Substitutions in a minibinder against 6-O-methylguanine-DNA methyltransferase

The target is 6-O-methylguanine-DNA methyltransferase from Ascomycota.

Target sequence: MSRHSREETLSFYYAVYQEVQLIPYGKITSYGHIAKLISRPLNSRQVGQALKILNHFNSGEENVLYNTNNVPWWRVVNYKGMISPRENGGMLAQKAKLEEEGVVVAEYEDGSLGIDDSGTTTIWWLPPTEFD

Starting binder sequence: QSEEEFRRIERAYNVFLRLKNLGEAGASAEELKKEYEEGQELLKDANPDFRQALKKMFEGLMAKKQ

A model of the two together, with the target as the first chain:
């Protein structure tokens, strides 16, 4: 994505946000799976960036289509179920959003946060992709 | 050029907004499909990621009607 036009960047962002909007309440998926679902299997890091940039739109004030209220960015974690350590406030915000939906988030000794699904029904949303 | 790129972005935004608004208004499956098909035509020369995203919006709206 490094030398892509604004249109190419925005269209990729739209694809990410729209796919993330399909994640059901109380379910989670991974950056890599979203990348596969939008036919960009090698771009999981760019999926993470698209969700990070979403914060620049602020809670629905400037972008009617996609904002931090209508894109459930908190439902995306890495493939191990760990919440990204990109920023301290972002980790805690993600945990709070997940807990509101009944998803258990464990805190480990090193301060990292991860999904705890050890005694419950599967919370992973992993629809088939063309790359499975 | 730059102005043409801006027009394609603005067109995409309006296509997405119209379909989203119809879905929120409770439009029928027929109305949603017609708007979706018109949107895809309007985006035929746009970046494929826009068309993929519109398809996913449409699929999500149709799933809610089931």
């Amino acid at each position: 994505m490094s030398r892509h036009s604004r249109e190419e960047t925005l269209s990729f962002y739209y694809a990410v946000y729209q796919e993330v909007q399909l994640i059901p309440y109380g379910k989670i998926t991974s950056y890599g799976h979203i990348a596969k679902l939008i036919s960009r299997p090698l771009n999981s890091r760019q999926v993470g960036q698209a969700l990070k940039i979403l914060n620049h739109f602020n809670s629905g004030e400037e972008n009617v289509l996609y904002n931090t209220n209508n894109v459930p960015w908190w439902r995306v974690v890495n493939y191990k179920g760990m919440i990204s350590p990109r920023e301290n406030g972002g980790m805690l915000a993600q945990k709070a959003k997940l807990e509101e939906e009944g998803v258990v988030v464990a805190e480990y000794e090193d301060g990292s946060l991860g999904i705890d699904d050890s005694g419950t029904t599967t919370i992973w949303w992993l629809p088939p992709t063309e790359f499975d | 050029q730059s102005e043409e790129e801006f027009r394609r972005i603005e067109r995409a935004y309006n296509v997405f907004l119209r379909l989203k608004n119809l879905g929120e208004a409770g439009a029928s499956a027929e109305e949603l499909k017609k708007e979706y098909e018109e949107g895809q035509e309007l985006l035929k020369d746009a970046n494929p990621d826009f068309r993929q995203a519109l398809k996913k919006m449409f699929e999500g709206l149709m799933a809610k009607k089931q």

Every structure and binding outcome here is a prediction from a computed model, not a measurement.

The first candidate carries K20R in helix 1 of the binder, where Lys20 rests against the target's Leu65. With arginine introduced, predicted affinity falls far below that of the starting design. No reliable bound arrangement emerges. Since the charge is unchanged, the bulkier tip of arginine may be the difficulty.

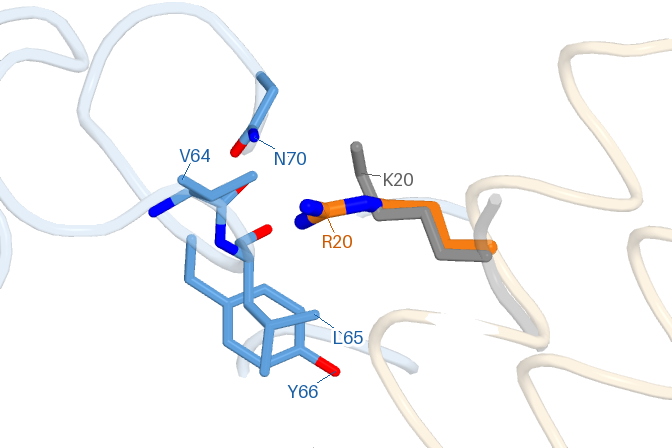
K20R overlaid on the earlier pose near target Val64, Leu65 and Tyr66, with the old side chain gray, the new one orange and target residues blue. Dashes in these pictures mark polar contacts in a single prediction; the text goes by what most predictions agree on, which may be fewer bonds.

Two changes are made to the binder, F16P/D49L. Phe16 in helix 1 touches target Tyr14 and Leu65, while Asp49 in helix 3 lies against target Ser11 and Phe12 and forms a salt bridge with Arg40. The predicted outcome is a steep decline in binding, with no dependable complex. Proline tends to disrupt helices, but this pair alone cannot assign the blame.

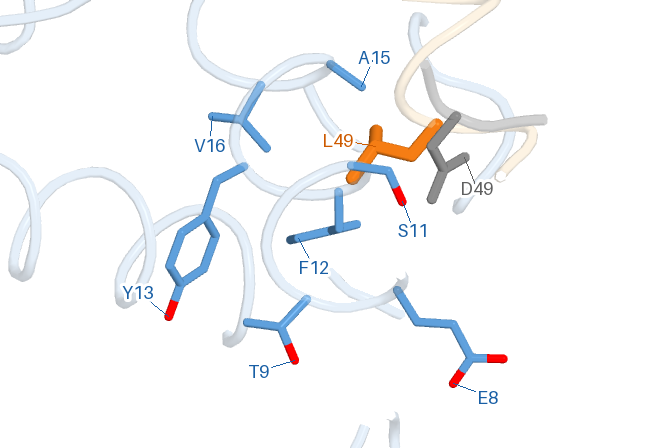
D49L overlaid on the earlier pose near target Ser11, Phe12 and Ala15.

F6Y adds a hydroxyl to the binder's Phe6, a helix 1 residue that only grazes target Arg6. The computed verdict is much worse binding. The model cannot place the binder with confidence, and so slight an original contact does not explain why.

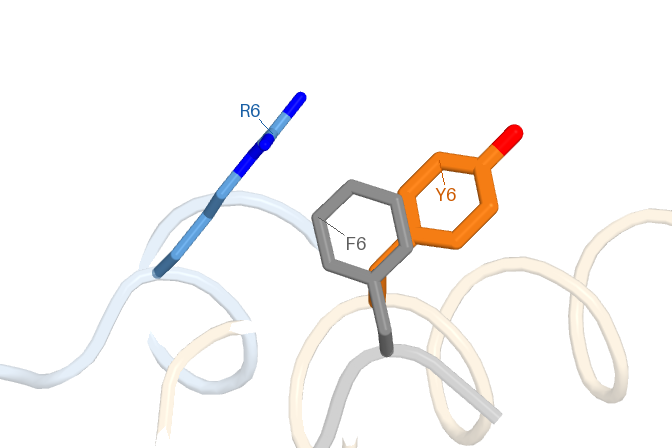
F6Y overlaid on the earlier pose beside target Arg6.

R8K replaces the binder's Arg8, which reaches from helix 1 to form a salt bridge with target Glu7. If tested, this candidate is expected to come out far behind the starting design. Its placement is uncertain. Lysine keeps the charge, so arginine's reach and its ability to share several hydrogen bonds with a carboxylate may matter.

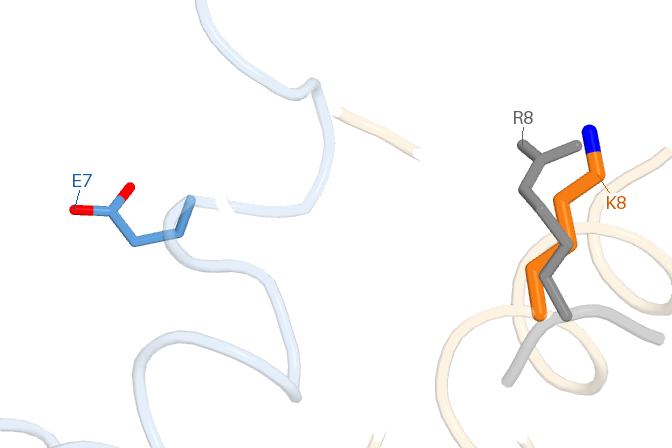
R8K beside target Glu7.

F6T/F50I removes two aromatic rings from the binder: Phe6, at the fringe near target Arg6, and Phe50 in helix 3, seated among target Glu7, Leu10, Ser11 and Tyr14. This variant is predicted to bind far worse and yields no trustworthy pose. Isoleucine probably cannot cover the same surface as Phe50, although the substitution at position 6 could also be responsible.

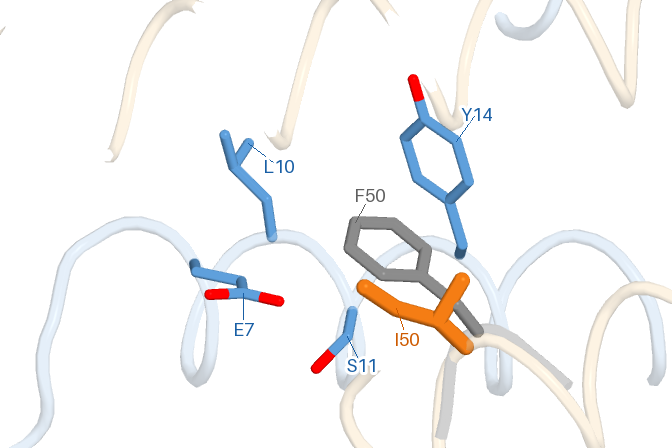
F50I overlaid on the earlier pose among target Glu7, Leu10, Ser11 and Tyr14.

D49L now appears alone, replacing the aspartate that touches target Ser11 and Phe12 and pairs with Arg40. With leucine introduced, predicted affinity rises sharply, and this becomes the best design so far. Leu49 gives up the salt bridge but lies against all three residues, and the binder's Gln52 gains a hydrogen bond to the backbone of target Ile38. A nonpolar side chain likely suits the space beside the Phe12 ring better than a carboxylate, which is costly to strip of water. The result also points to F16P as the problem in the earlier pair. D49L is carried forward.

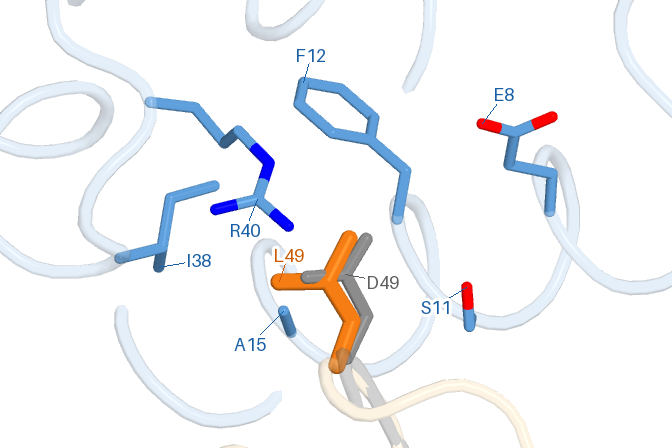
D49L among target Ser11, Phe12, Ile38 and Arg40.

The next change to the binder is F16W, enlarging the ring that meets target Tyr14 and Leu65. The modelled outcome is a large decline from the best design so far, without a credible bound structure. The site may fit phenylalanine closely, with too little room for tryptophan.

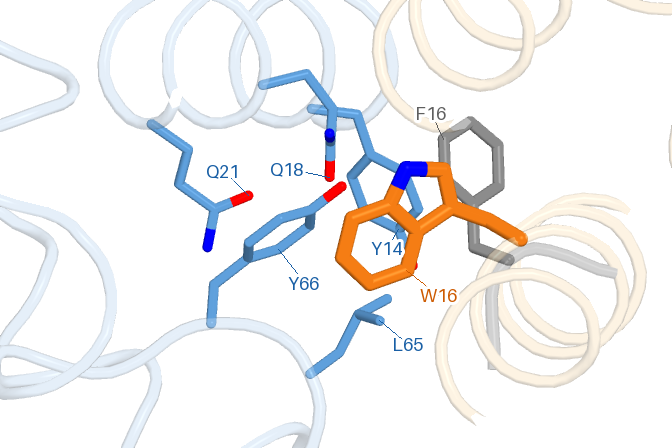
F16W overlaid on the earlier pose near target Tyr14, Gln18 and Leu65.

I9E/K56N alters both contacting helices of the binder. Ile9 in helix 1 sits against target Arg6, Glu7 and Leu10, and Lys56 in helix 3 forms a salt bridge with target Glu19. The predicted verdict is greatly weakened binding, and no clear pose is found. Glutamate would bring negative charge near Glu7 and the nonpolar Leu10, while asparagine would forfeit the salt bridge. Either could account for the loss.

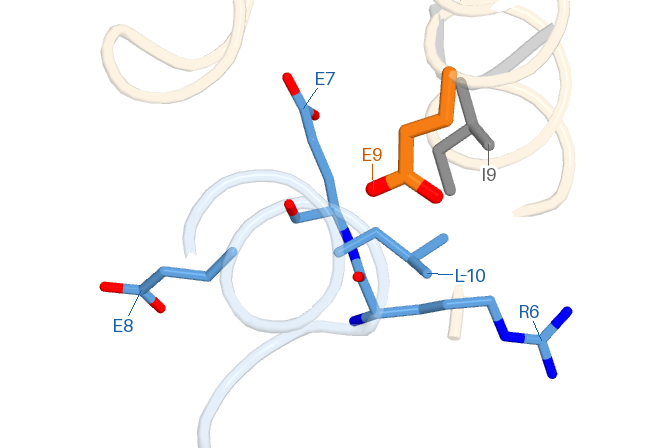
I9E overlaid on the earlier pose near target Arg6, Glu7 and Leu10.

K20I puts a branched, nonpolar side chain in place of the binder lysine that touches target Leu65. By prediction, it should finish far behind the best design so far. The binder adopts a different pose, with Ile20 against target Lys52 and Ile53. Both arginine and isoleucine fare poorly here, which suggests that lysine's slender, flexible, charged side chain helps favor the original arrangement.

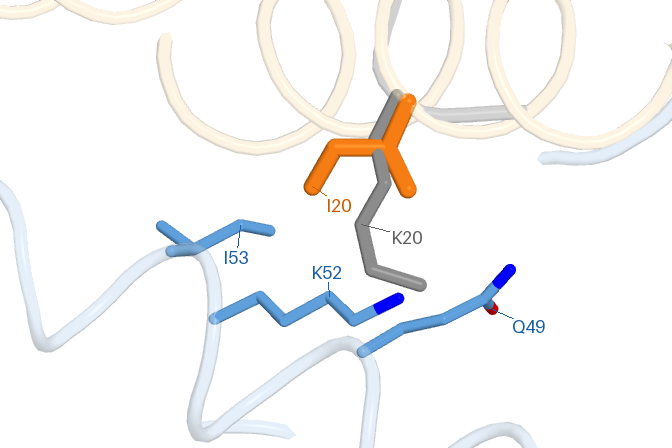
K20I near target Gln49, Lys52 and Ile53, with the old binder overlaid on the new pose.

A46K/K56M changes the binder's Ala46, a loop residue that brushes target Glu7, along with Lys56, the partner of target Glu19. The modelled interface binds far worse, and its geometry is unresolved. Methionine has roughly lysine's length without its charge, so a lost salt bridge is plausible, but the loop substitution may contribute.

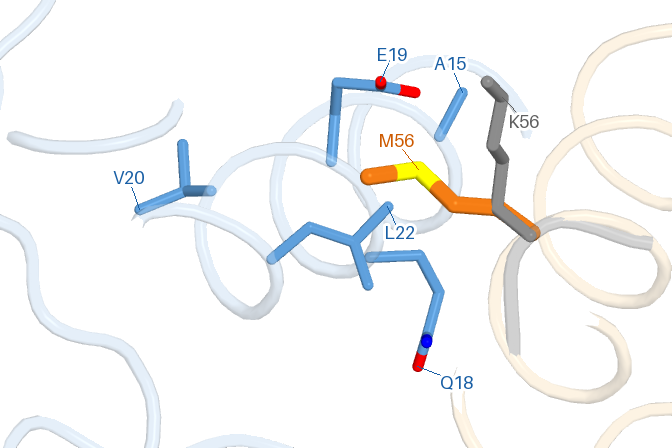
K56M overlaid on the earlier pose near target Gln18, Glu19 and Leu22.

N47D concerns the binder's loop residue Asn47, which hydrogen bonds to target Ser11 and, through its own backbone, to target Glu7. With aspartate introduced, predicted affinity holds about steady. Asp47 keeps both bonds and adds a contact with target Glu8, though this brings like charges together. The similar shape probably preserves what matters, and the substitution is not kept.

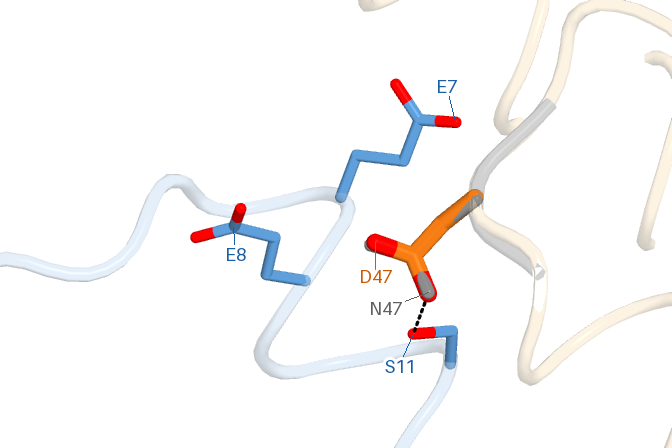
N47D beside target Glu7, Glu8 and Ser11.

The binder next receives Y13R/K56R. Tyr13 in helix 1 leans on target Leu65, and Lys56 pairs with target Glu19. The predicted outcome is an improvement, and both substitutions join D49L in the best design so far. Arg13 meets target Glu61 and forms a salt bridge with Glu62, while Arg56 keeps the bridge to Glu19 and also touches target Leu22.

Elsewhere, the binder's Glu5, Leu17 and Leu49 gain contacts with target Arg6, Leu65 and Ala15, respectively, and its Gln52 loses the bond to target Ile38. Matching arginines to acidic patches is a reasonable explanation, but neither substitution can take the credit alone.

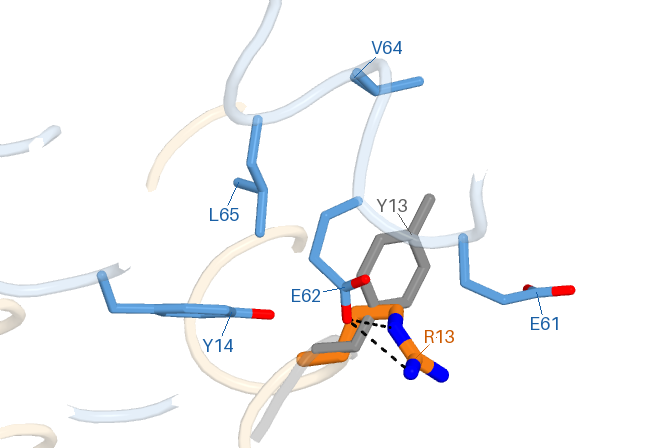
Y13R near target Glu61, Glu62, Val64 and Leu65.

R56T shortens the binder side chain that now spans target Glu19 and Leu22. The computed verdict is much poorer binding, with no convincing complex. Threonine cannot form the salt bridge and is less favorable in a helix. Every candidate with a neutral residue here fares badly, and this single substitution is the clearest sign that a long, positive side chain is preferred.

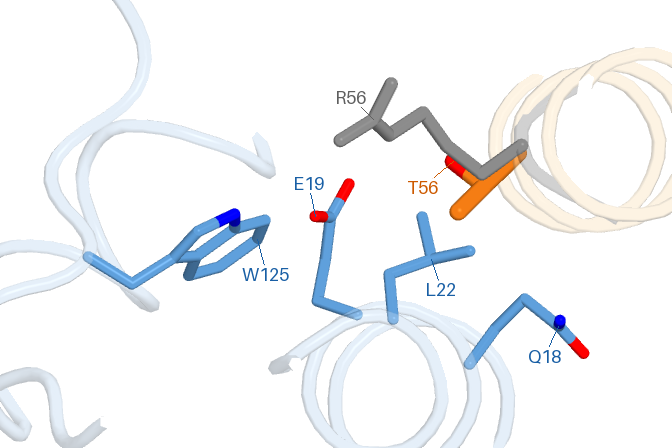
R56T overlaid on the earlier pose near target Gln18, Glu19 and Leu22.

A53L enlarges the binder's Ala53, which faces target Tyr14 and Ala15 from helix 3. If tested, it is expected to trail the best design so far by a wide margin. Leu53 keeps those neighbors and adds target Gln18, including a hydrogen bond from its own backbone. However, binder Arg13 loses contact with target Glu61, and binder Gln52 loses a hydrogen bond to the backbone of target Leu37. The extra bulk may wedge the surfaces apart, so that a local gain costs contacts elsewhere.

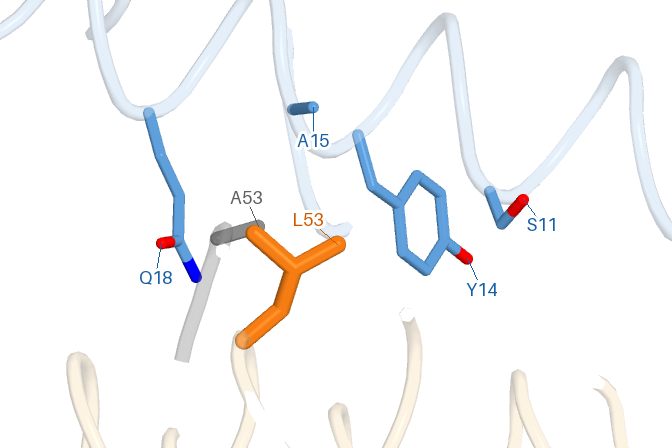
A53L among target Tyr14, Ala15 and Gln18.

L49M exchanges the binder leucine lying against target Ser11, Phe12, Ala15 and Arg40. This variant is predicted to bind about as well, so leucine stays. Met49 trades the contact with Ala15 for one with target Ile38. The site seems to care more about nonpolar character than exact shape.

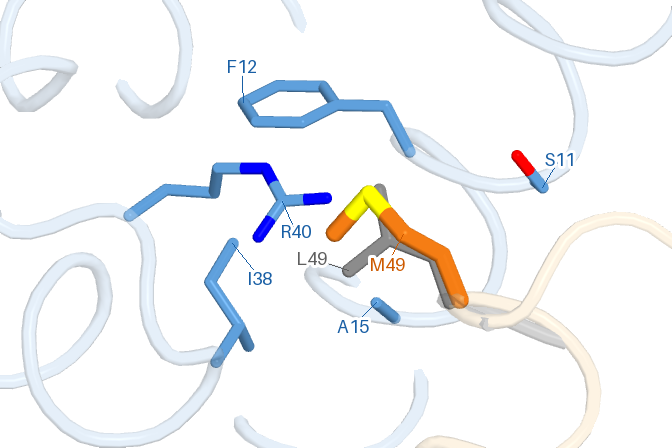
L49M among target Phe12, Ala15, Ile38 and Arg40.

R13F/A53G replaces the binder arginine beside target Glu61 and Glu62 and removes the methyl group facing target Tyr14 and Ala15. With both introduced, predicted affinity changes little, and neither is kept. Phe13 lacks the salt bridge but touches target Glu61, Glu62, Val64 and Leu65. Gly53 only skims target Ala15 and Gln18, and binder Glu5 no longer rests against target Arg6. Broader packing at position 13 may make up for the charge pair, although the two substitutions could be masking each other.

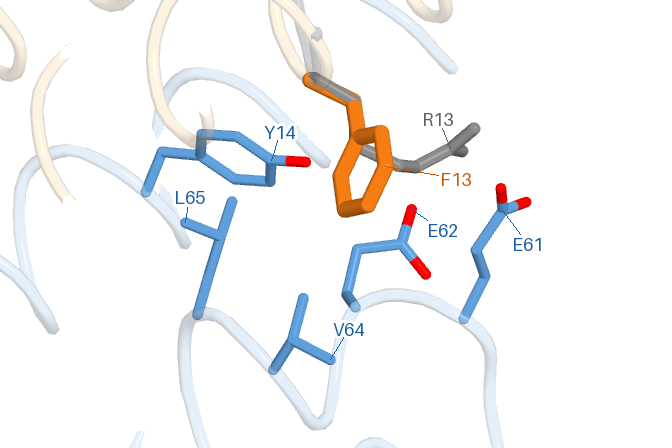
R13F near target Glu61, Glu62, Val64 and Leu65.

Another pair of changes is A46F/M57Q. The binder's Ala46 hardly reaches target Glu7, and its Met57 in helix 3 contacts target Gln18. The predicted outcome is essentially no change, and the pair is left out. Phe46 remains marginal and Gln57 still meets Gln18, while binder Glu5 loses both its packing and its like-charge approach to target Glu7. The two substituted positions probably lie at tolerant edges of the interface.

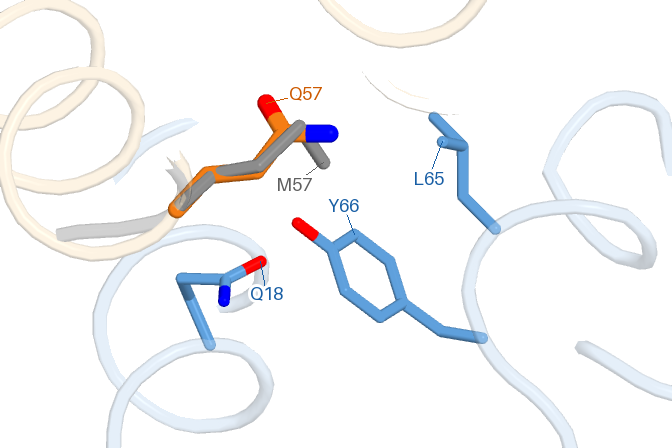
M57Q near target Gln18, Leu65 and Tyr66.

The best design overall carries Y13R/D49L/K56R. It is predicted to bind far better than the starting design, with a confidently modelled interface.

Final binder sequence: QSEEEFRRIERARNVFLRLKNLGEAGASAEELKKEYEEGQELLKDANPLFRQALKRMFEGLMAKKQ

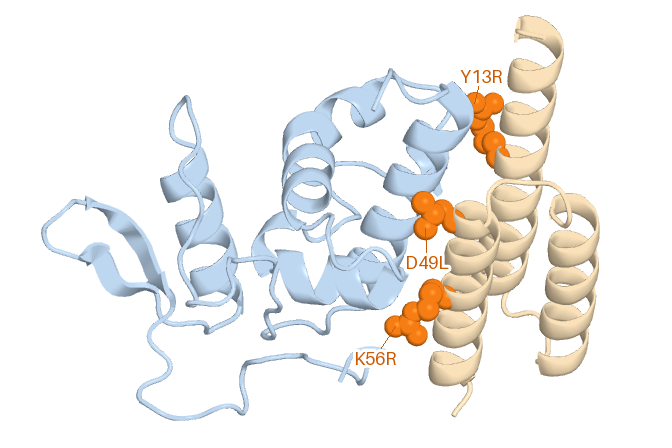
The whole final complex, with the target pale blue, the binder pale orange and the side chains that differ from the start as orange spheres.

For this target, the predictions favor a nonpolar center built from binder helices 1 and 3. Ile9 and Phe50 cover target Leu10, Phe16 and Phe50 meet target Tyr14, and Phe16, Leu17 and Lys20 gather around target Leu65. Binder position 49 does best with leucine or methionine beside target Phe12, and position 53 with a small side chain.

Around that center, they favor binder Arg8 opposite target Glu7, a long, positive residue at position 56 opposite target Glu19, and asparagine or aspartate at position 47 to hydrogen bond with target Ser11. Binder position 13 appears to accept arginine or an aromatic ring, and positions 46 and 57 seem permissive, though that evidence comes from paired substitutions. The predictions argue against aspartate at 49, added bulk at 16 or 53, proline at 16 and a neutral residue at 56. They also favor leaving Phe6, Arg8 and Lys20 alone, since even conservative substitutions there carry a large computed cost.